The binder, a nanobody, covered a patch of a bacterial DUF4258 domain-containing protein where a helix carrying basic side chains meets a sheet bearing hydrophobic ones.

Target sequence: MVVRFHPHAREKMAERGATEDEVSASVKQGERFPARFGRSGFRRNFPFDREWRGKHYKSKQVETYAVREGDEWLVITVITRYF

Starting nanobody, numbered sequentially along the chain: QVQLVESGGGSVQAGGSLRLSCAASGNIYDIESMGWFRQAPGKEREGVAALDDISGTTYYADSVKGRFTVSLDNAKNTVYLQMNSLKPEDTALYYCAADLNYLRGGELKVEDFSYWGQGTQVTVSA

Backbone model:
Amino acid sequence: MVVRFHPHAREKMAERGATEDEVSASVKQGERFPARFGRSGFRRNFPFDREWRGKHYKSKQVETYAVREGDEWLVITVITRYF
Amino acid sequence: QVQLVESGGGSVQAGGSLRLSCAASGNIYDIESMGWFRQAPGKEREGVAALDDISGTTYYADSVKGRFTVSLDNAKNTVYLQMNSLKPEDTALYYCAADLNYLRGGELKVEDFSYWGQGTQVTVSA
């Protein structure tokens, strides 16, 4: 399964602290759910145990929103949550 | 870049209904939130309703809650504002707005939206 990234998704990954490896792992091994606008959502939690913007968090959740294009996923955006 | 074009404005008697439309074009995959604002003569532009395009969560100004509904037709890349039980106080120029970030609490602020339409007039007579 090939995972590709829309330029918007790359910008939001940088802003929101999601790595390509985390996003790819969420698509390949995460909980899949239906999302709005014909997209699929993928959710996975990761150990984090470090700082994000001056605060320490034990975990990071990555939610990835993608569209299916043939045998590939095009990632449109990501949301991250730190806790 | 995103372009927004509003339509559906007009004149209606108090108690009536109107449905506004806002068609989005350009880099539409980049849009994460959309909303409606209004400006009456001599007043500041104020938030009316907004929608988080990722989660589907909606937000409304207290003055329109229960009367107005914001919704999105993904197939047409169009956001709507259904306005019911209209009052003369709803008379204003209505603007569609969009942003490249999803909504966070208190998201009816003008400064949170980067793209704007030119507006459509709504006039409600007593």
């Amino acid at each position: 399964m090939v995972v590709r990234f829309h330029p918007h998704a790359r910008e939001k990954m940088a802003e929101r602290g999601a790595t390509e490896d985390e996003v790819s792992a969420s698509v390949k091994q995460g909980e899949r759910f239906p999302a709005r606008f014909g997209r699929s959502g993928f959710r996975r939690n990761f150990p984090f145990d470090r700082e994000w913007r001056g605060k320490h968090y034990k975990s990071k959740q990555v939610e990835t929103y993608a569209v299916r294009e043939g045998d590939e996923w095009l990632v449109i955006t990501v949301i991250t949550r730190y806790f | 870049q995103v372009q927004l074009v509003e339509s559906g404005g007009g004149s209606v008697q108090a108690g009536g209904s109107l449905r506004l439309s806002c068609a989005a074009s350009g880099n539409i995959y980049d849009i994460e939130s959309m909303g409606w604002f209004r400006q009456a003569p001599g007043k500041e532009r104020e938030g009316v309703a907004a929608l988080d395009d990722i989660s589907g969560t909606t937000y409304y100004a207290d003055s329109v809650k229960g009367r107005f509904t914001v919704s999105l037709d993904n197939a047409k890349n169009t956001v709507y504002l259904q306005m019911n039980s209209l009052k003369p106080e709803d008379t204003a120029l209505y603007y569609c707005a969009a942003d490249l970030n999803y909504l966070r609490g208190g998201e009816l602020k003008v400064e949170d939206f980067s793209y704007w339409g030119q507006g459509t007039q709504v006039t409600v007579s007593a």

At the start, binder E32 and N101 made polar contacts with the target's helix, binder Y29 and I54 lay against its strands, and binder D53, L72 and N74 gathered around F37 in a target loop. All structures and outcomes here were computed, with no assay behind them.

## Trial 1

Bottom line on I28L, I54L and S114D: much poorer predicted binding than the start. Binder I54 in CDR2 had rested on target Y65, T77 and I79, while I28 and S114 had no lasting contacts. The variant could not be placed reliably, leaving the cause unclear.

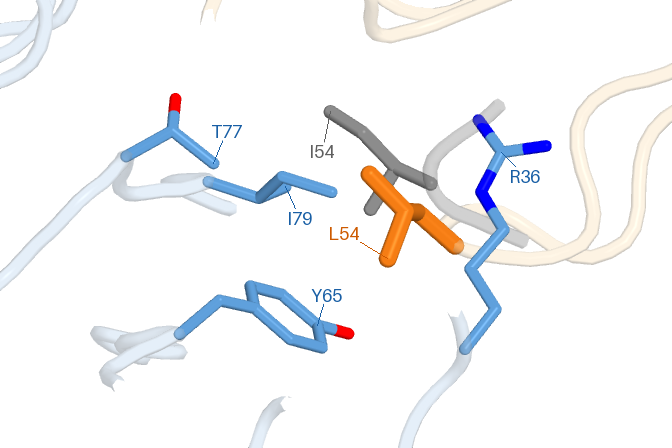
Binder I54L near target Y65, T77 and I79, with the old side chain gray, the new one orange and target residues blue. These views use one predicted model apiece and draw its polar contacts as dashes; the text goes by what most predictions agree on, which may be fewer bonds.

## Trial 2

Taken together, I54L, S55N and G56R appeared to strongly disfavor predicted binding. No dependable pose emerged. Binder S55 and G56 had grazed target R36, so an arginine at 56 may have brought like charges together.

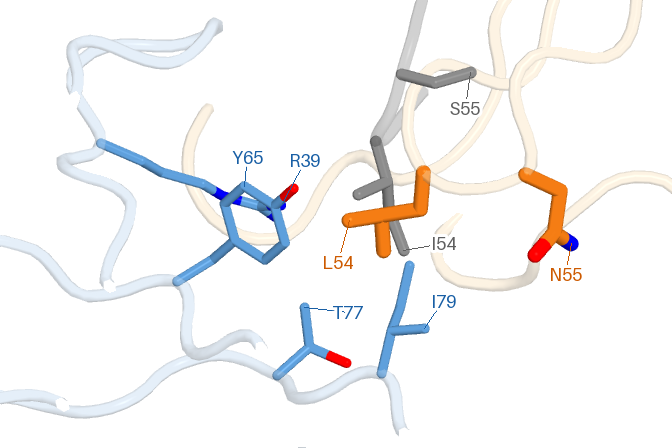
Binder I54L and S55N with target R39, Y65, T77 and I79.

## Trial 3

With D30N, E32R and D53P, the modelled complex seemed far more loosely bound, its arrangement uncertain. Binder E32 in CDR1 had formed a salt bridge with target R16 and hydrogen bonds to H8 and T77. Reversing that charge plausibly hurt, though the other swaps also altered residues touching target H8 and F37.

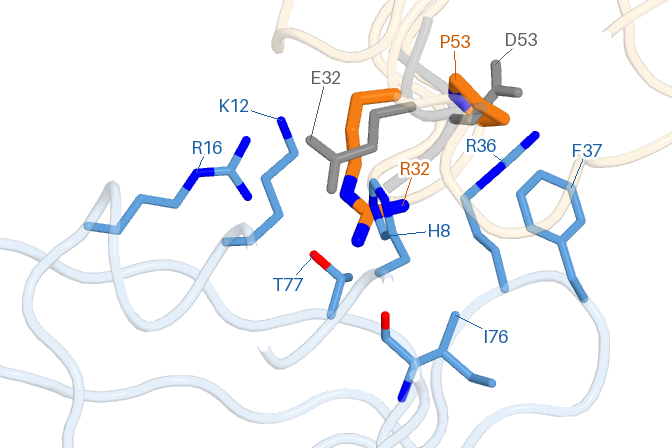
Binder E32R and D53P, laid onto the earlier pose, with target H8, R16, F37 and T77.

## Trial 4

Introducing E32D, I54T and G56D sharply lowered predicted affinity and left no convincing complex. Aspartate at binder 32 may have been too short to reach glutamate's partners, while threonine at 54 offered less hydrophobic surface to target Y65 and I79.

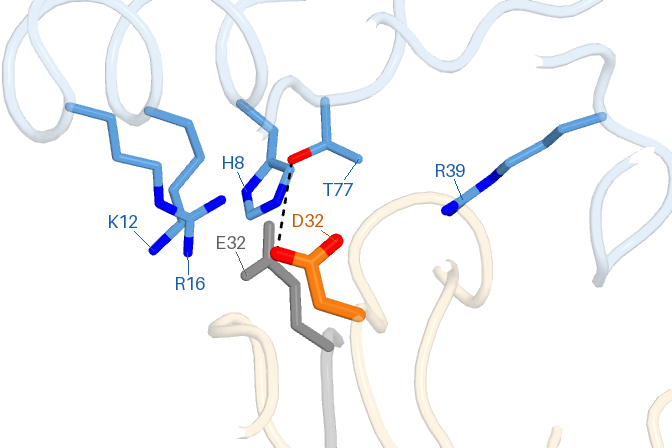
Binder E32D with target H8, R16 and T77.

## Trial 5

Bottom line on D30L, I54L and Y102L: improved predicted binding, making this the best design so far. Binder L30 lay against target H6 as well as H8. L54 kept isoleucine's packing partners and added a backbone hydrogen bond to target R36. L102 only brushed target R16, whereas tyrosine had covered R16 and I79.

CDR1 also seemed to resettle: binder I28 and I31 gained packing against target F37, and Y29 traded contact with target H6 for a backbone hydrogen bond to R39. Binder E32 and N74 lost their packing against target H8 and F37, respectively. All three swaps were carried forward, with no way to divide the credit.

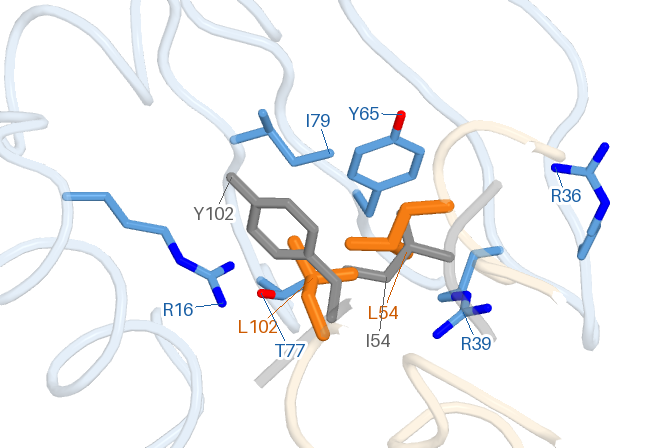
Binder I54L and Y102L with target R16, R36, Y65 and I79.

## Trial 6

As a set, I31G, L100Y and L102N appeared to heavily disfavor modelled binding, and the pose became uncertain. Glycine removed the binder side chain resting on target F37 and may have loosened CDR1. The CDR3 swaps could also have disturbed L100's backbone hydrogen bond to target H8.

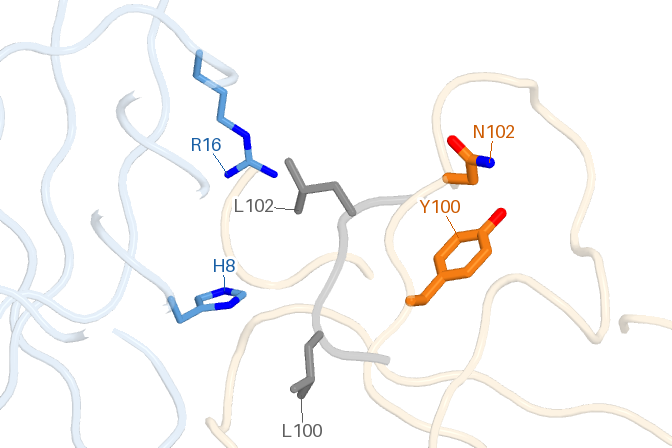
Binder L100Y and L102N, laid onto the earlier pose, with target H8 and R16.

## Trial 7

With Y29H, E32D and G56P, the predicted complex seemed much looser and had no trustworthy geometry. Binder Y29 had leaned on target I76, which a smaller, more polar histidine might cover less well. Shortening E32 was again a suspect, as was constraining CDR2 with proline.

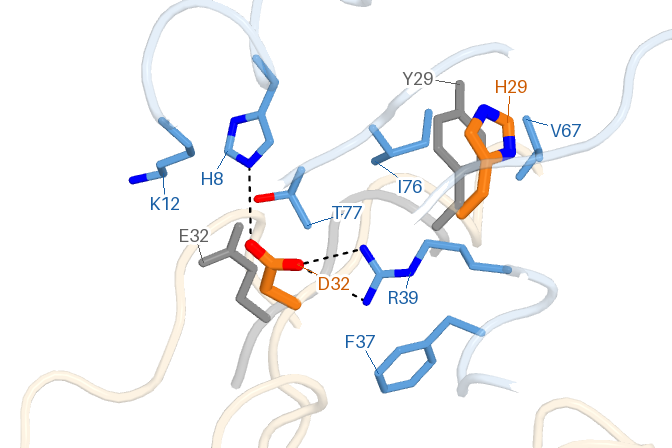
Binder Y29H and E32D with target H8, R39, I76 and T77.

## Trial 8

Introducing I28L, N101S and L103P greatly lowered computed affinity. Yet binder L28 still touched target F37, S101 kept the hydrogen bond to target K12, and position 103 still had no stable partner. Binder L54 lost its backbone hydrogen bond to target R36, but the contacts hardly explained so large a drop.

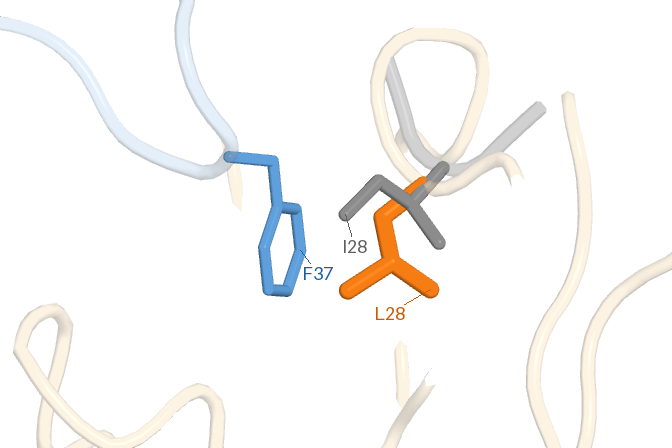
Binder I28L beside target F37.

## Trial 9

Bottom line on I28R, E32Q and D53S: far poorer predicted binding, without a reliable pose. Glutamine at binder 32 retained glutamate's length but lacked the charge for a salt bridge to target R16. That may have mattered, although I28R also put a charge where isoleucine had met target F37.

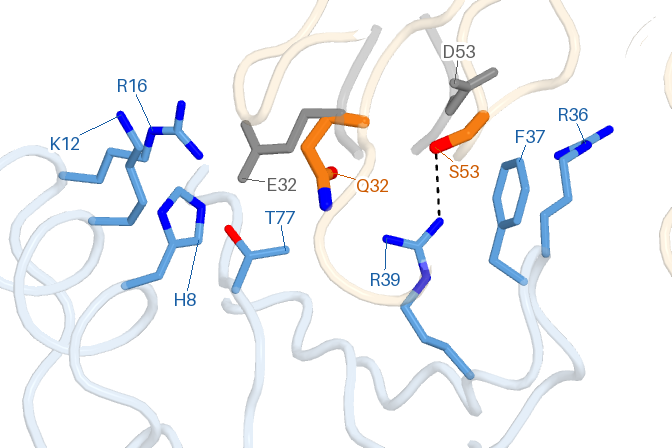
Binder E32Q and D53S with target H8, R16, R36 and F37.

## Trial 10

Taken together, D53S, L54I and G56L appeared to disfavor predicted binding. Binder S53 stayed on target F37 and hydrogen-bonded to R39, replacing a backbone bond to R36, while L56 settled against target R36. However, binder residues 54 and 32 both stopped packing against target T77, suggesting a poorer fit over the sheet.

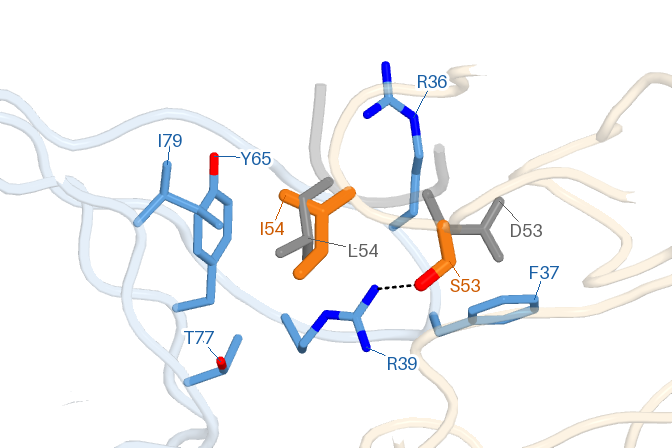
Binder L54I and D53S with target F37, R39, Y65 and T77.

## Trial 11

With Y29H, L30V and L102G, the modelled complex seemed far more loosely bound and had no clear arrangement. Each swap shrank a binder side chain, respectively near target I76, the H6 and H8 pair, and R16. Reduced surface coverage was one possible cause.

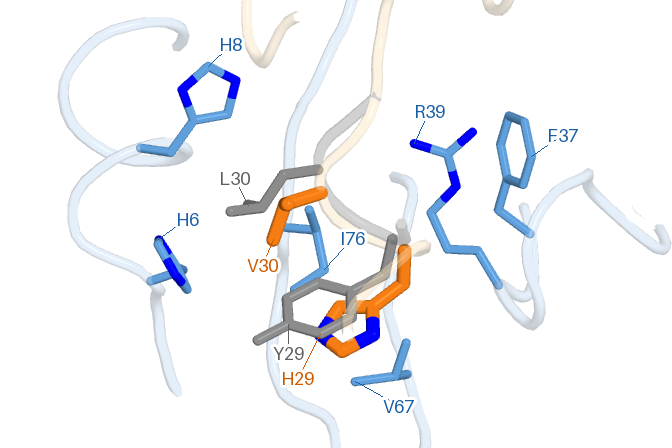
Binder Y29H and L30V with target H6, H8 and I76.

## Trial 12

Introducing I28L, D53A and S55T raised predicted affinity, and all three entered the best design so far. Binder residues 28 and 53 remained against target F37, while the backbone hydrogen bond at 53 moved from target R36 to R39. T55 skimmed target I79 and R81 as well as R36. A small nonpolar residue may have suited the phenyl ring better than aspartate, but D53A was never tested alone.

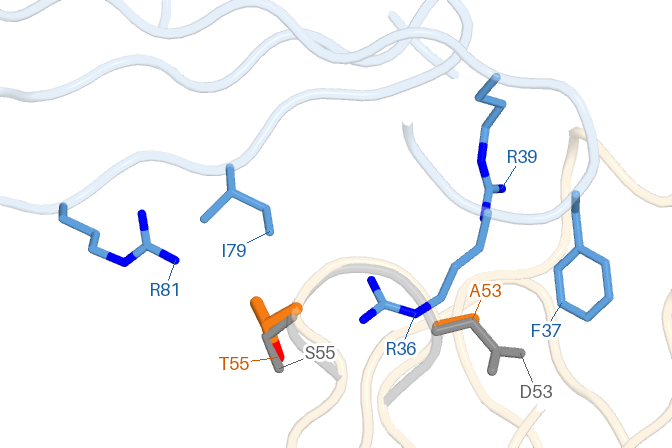
Binder D53A and S55T with target R36, F37, R39 and I79.

## Trial 13

Bottom line on Y29T, E32R and L100F: much poorer computed binding, with no credible placement. Threonine removed the binder ring lying across target V67 and I76, and arginine put a positive charge where E32 had paired with target R16. Either could have been costly.

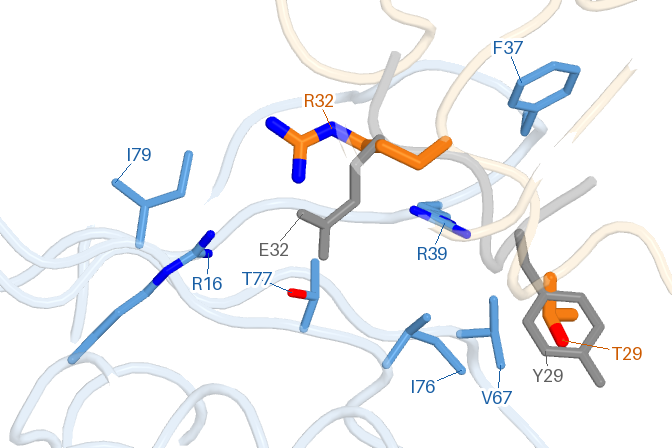
Binder Y29T and E32R with target R16, V67, I76 and T77.

## Trial 14

In combination, L30Q, E32D and T55D appeared to strongly disfavor predicted binding. Binder L30, which had rested on target H8, became polar, and the lightly engaged T55 became acidic. As in the earlier E32D variants, no firm pose emerged, suggesting that negative charge alone was insufficient at 32.

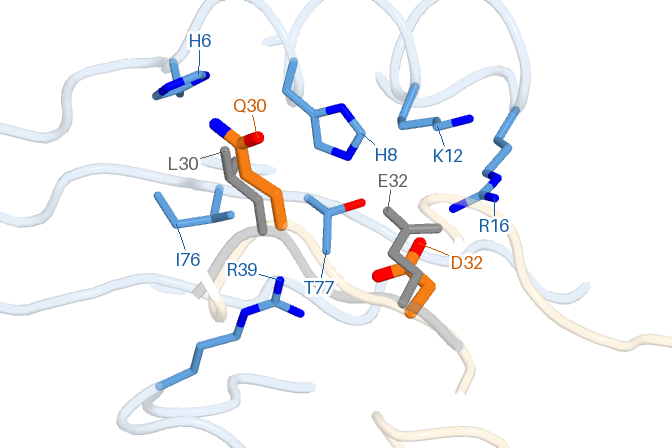
Binder E32D and L30Q with target H6, H8, R16 and T77.

## Trial 15

With I31L, T55R and L102S, the predicted complex seemed more loosely bound. Binder L31 preserved the contacts with target F37 and R39, and S102 replaced packing against target R16 with a hydrogen bond. Binder R55 reached target I79 and formed a salt bridge with E63, but also sat near target R81. That repulsion may have offset the new attractions.

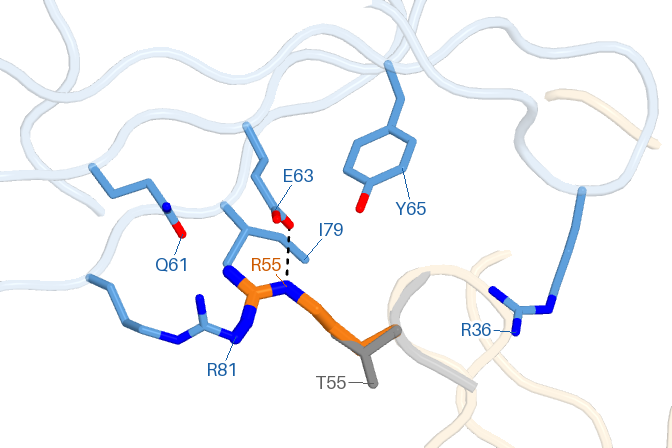
Binder T55R with target E63, I79 and R81.

## Trial 16

Introducing D52S, L108I and K109R raised modelled affinity, and all three were carried forward. None of these positions, in CDR2 and CDR3, held a consistent target contact before or after. Binder L30 regained packing against target H6, so an indirect effect on loop shape was possible, but the contacts did not settle it.

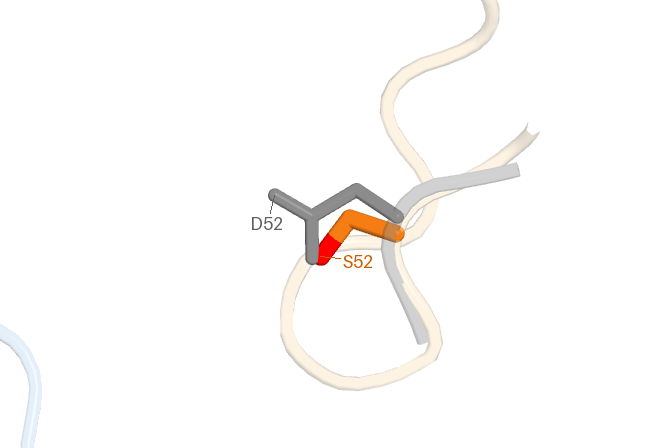
Binder D52S, with no target residue close enough to draw.

## Trial 17

Bottom line on L28I, I31A and N101K: predicted binding essentially unaffected, so the swaps were not kept. Binder I28 and A31 both still met target F37, and the backbone hydrogen bond from 31 to target R39 survived. K101 lost asparagine's hydrogen bond to target K12, suggesting that bond was dispensable here.

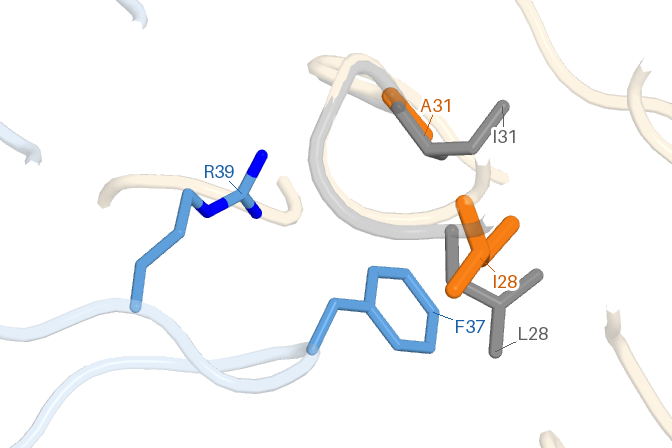
Binder I31A and L28I with target F37 and R39.

## Trial 18

Taken together, L28I, S52L and L54R appeared to strongly disfavor computed binding, leaving the pose unresolved. Binder L54 had nestled against target Y65, T77 and I79, with backbone hydrogen bonds to R36 and Y65. A long, charged arginine probably suited that largely nonpolar patch poorly, though extra bulk at 52 could have contributed.

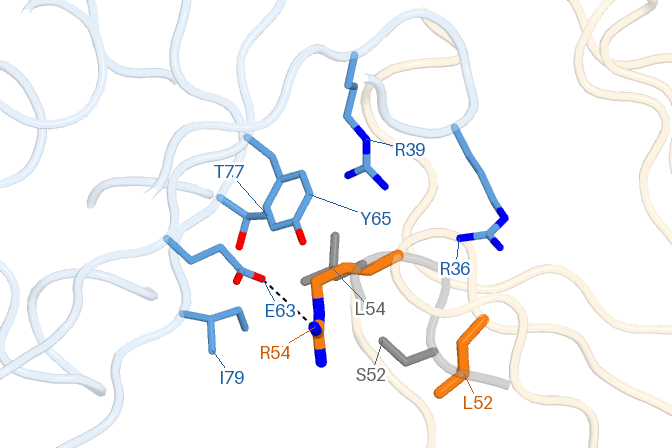
Binder L54R and S52L with target R36, Y65, T77 and I79.

## The overall best and its lessons

The design from trial 16 was the overall best, predicted to bind far better than the start. It carried I28L, D30L, D52S, D53A, I54L, S55T, Y102L, L108I and K109R.

Final sequence: QVQLVESGGGSVQAGGSLRLSCAASGNLYLIESMGWFRQAPGKEREGVAALSALTGTTYYADSVKGRFTVSLDNAKNTVYLQMNSLKPEDTALYYCAADLNLLRGGEIRVEDFSYWGQGTQVTVSA

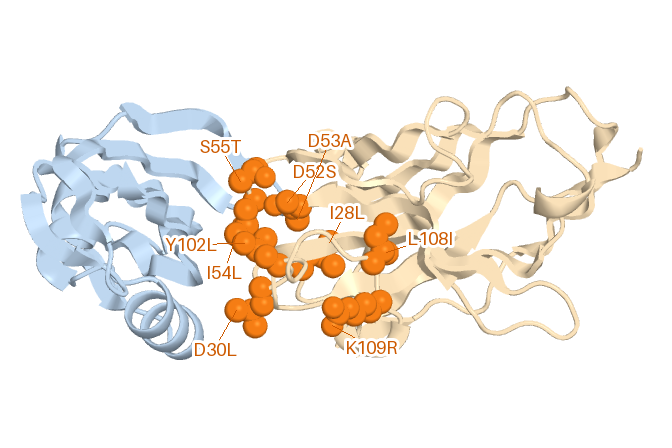
The whole final complex, with the target pale blue, the binder pale orange and side chains that differ from the start as orange spheres.

Because swaps always came in groups, preferences at single positions remain inferences. The predictions favored an interface carried mainly by CDR1 and CDR2. Glutamate at binder 32 had the charge and reach for target R16, H8 and T77. Around it, they favored tyrosine at 29 over target V67 and I76, leucine at 30 against target H6 and H8, and leucine at 54 on target Y65, T77 and I79.

They also favored surrounding target F37 with nonpolar side chains at binder 28, 31, 34 and 53, supported by framework L72 and N77, with some freedom of shape at 28 and 31. Target R36 and R39 were held largely through backbone hydrogen bonds and did not seem to need acidic partners.

The predictions argued against replacing binder E32, even with aspartate or glutamine, shrinking Y29, or putting a polar or charged residue at 54. Arginine at binder 55 or 56, near the target's own arginines, and new prolines or glycines in the binding loops appeared only in designs predicted to bind less well.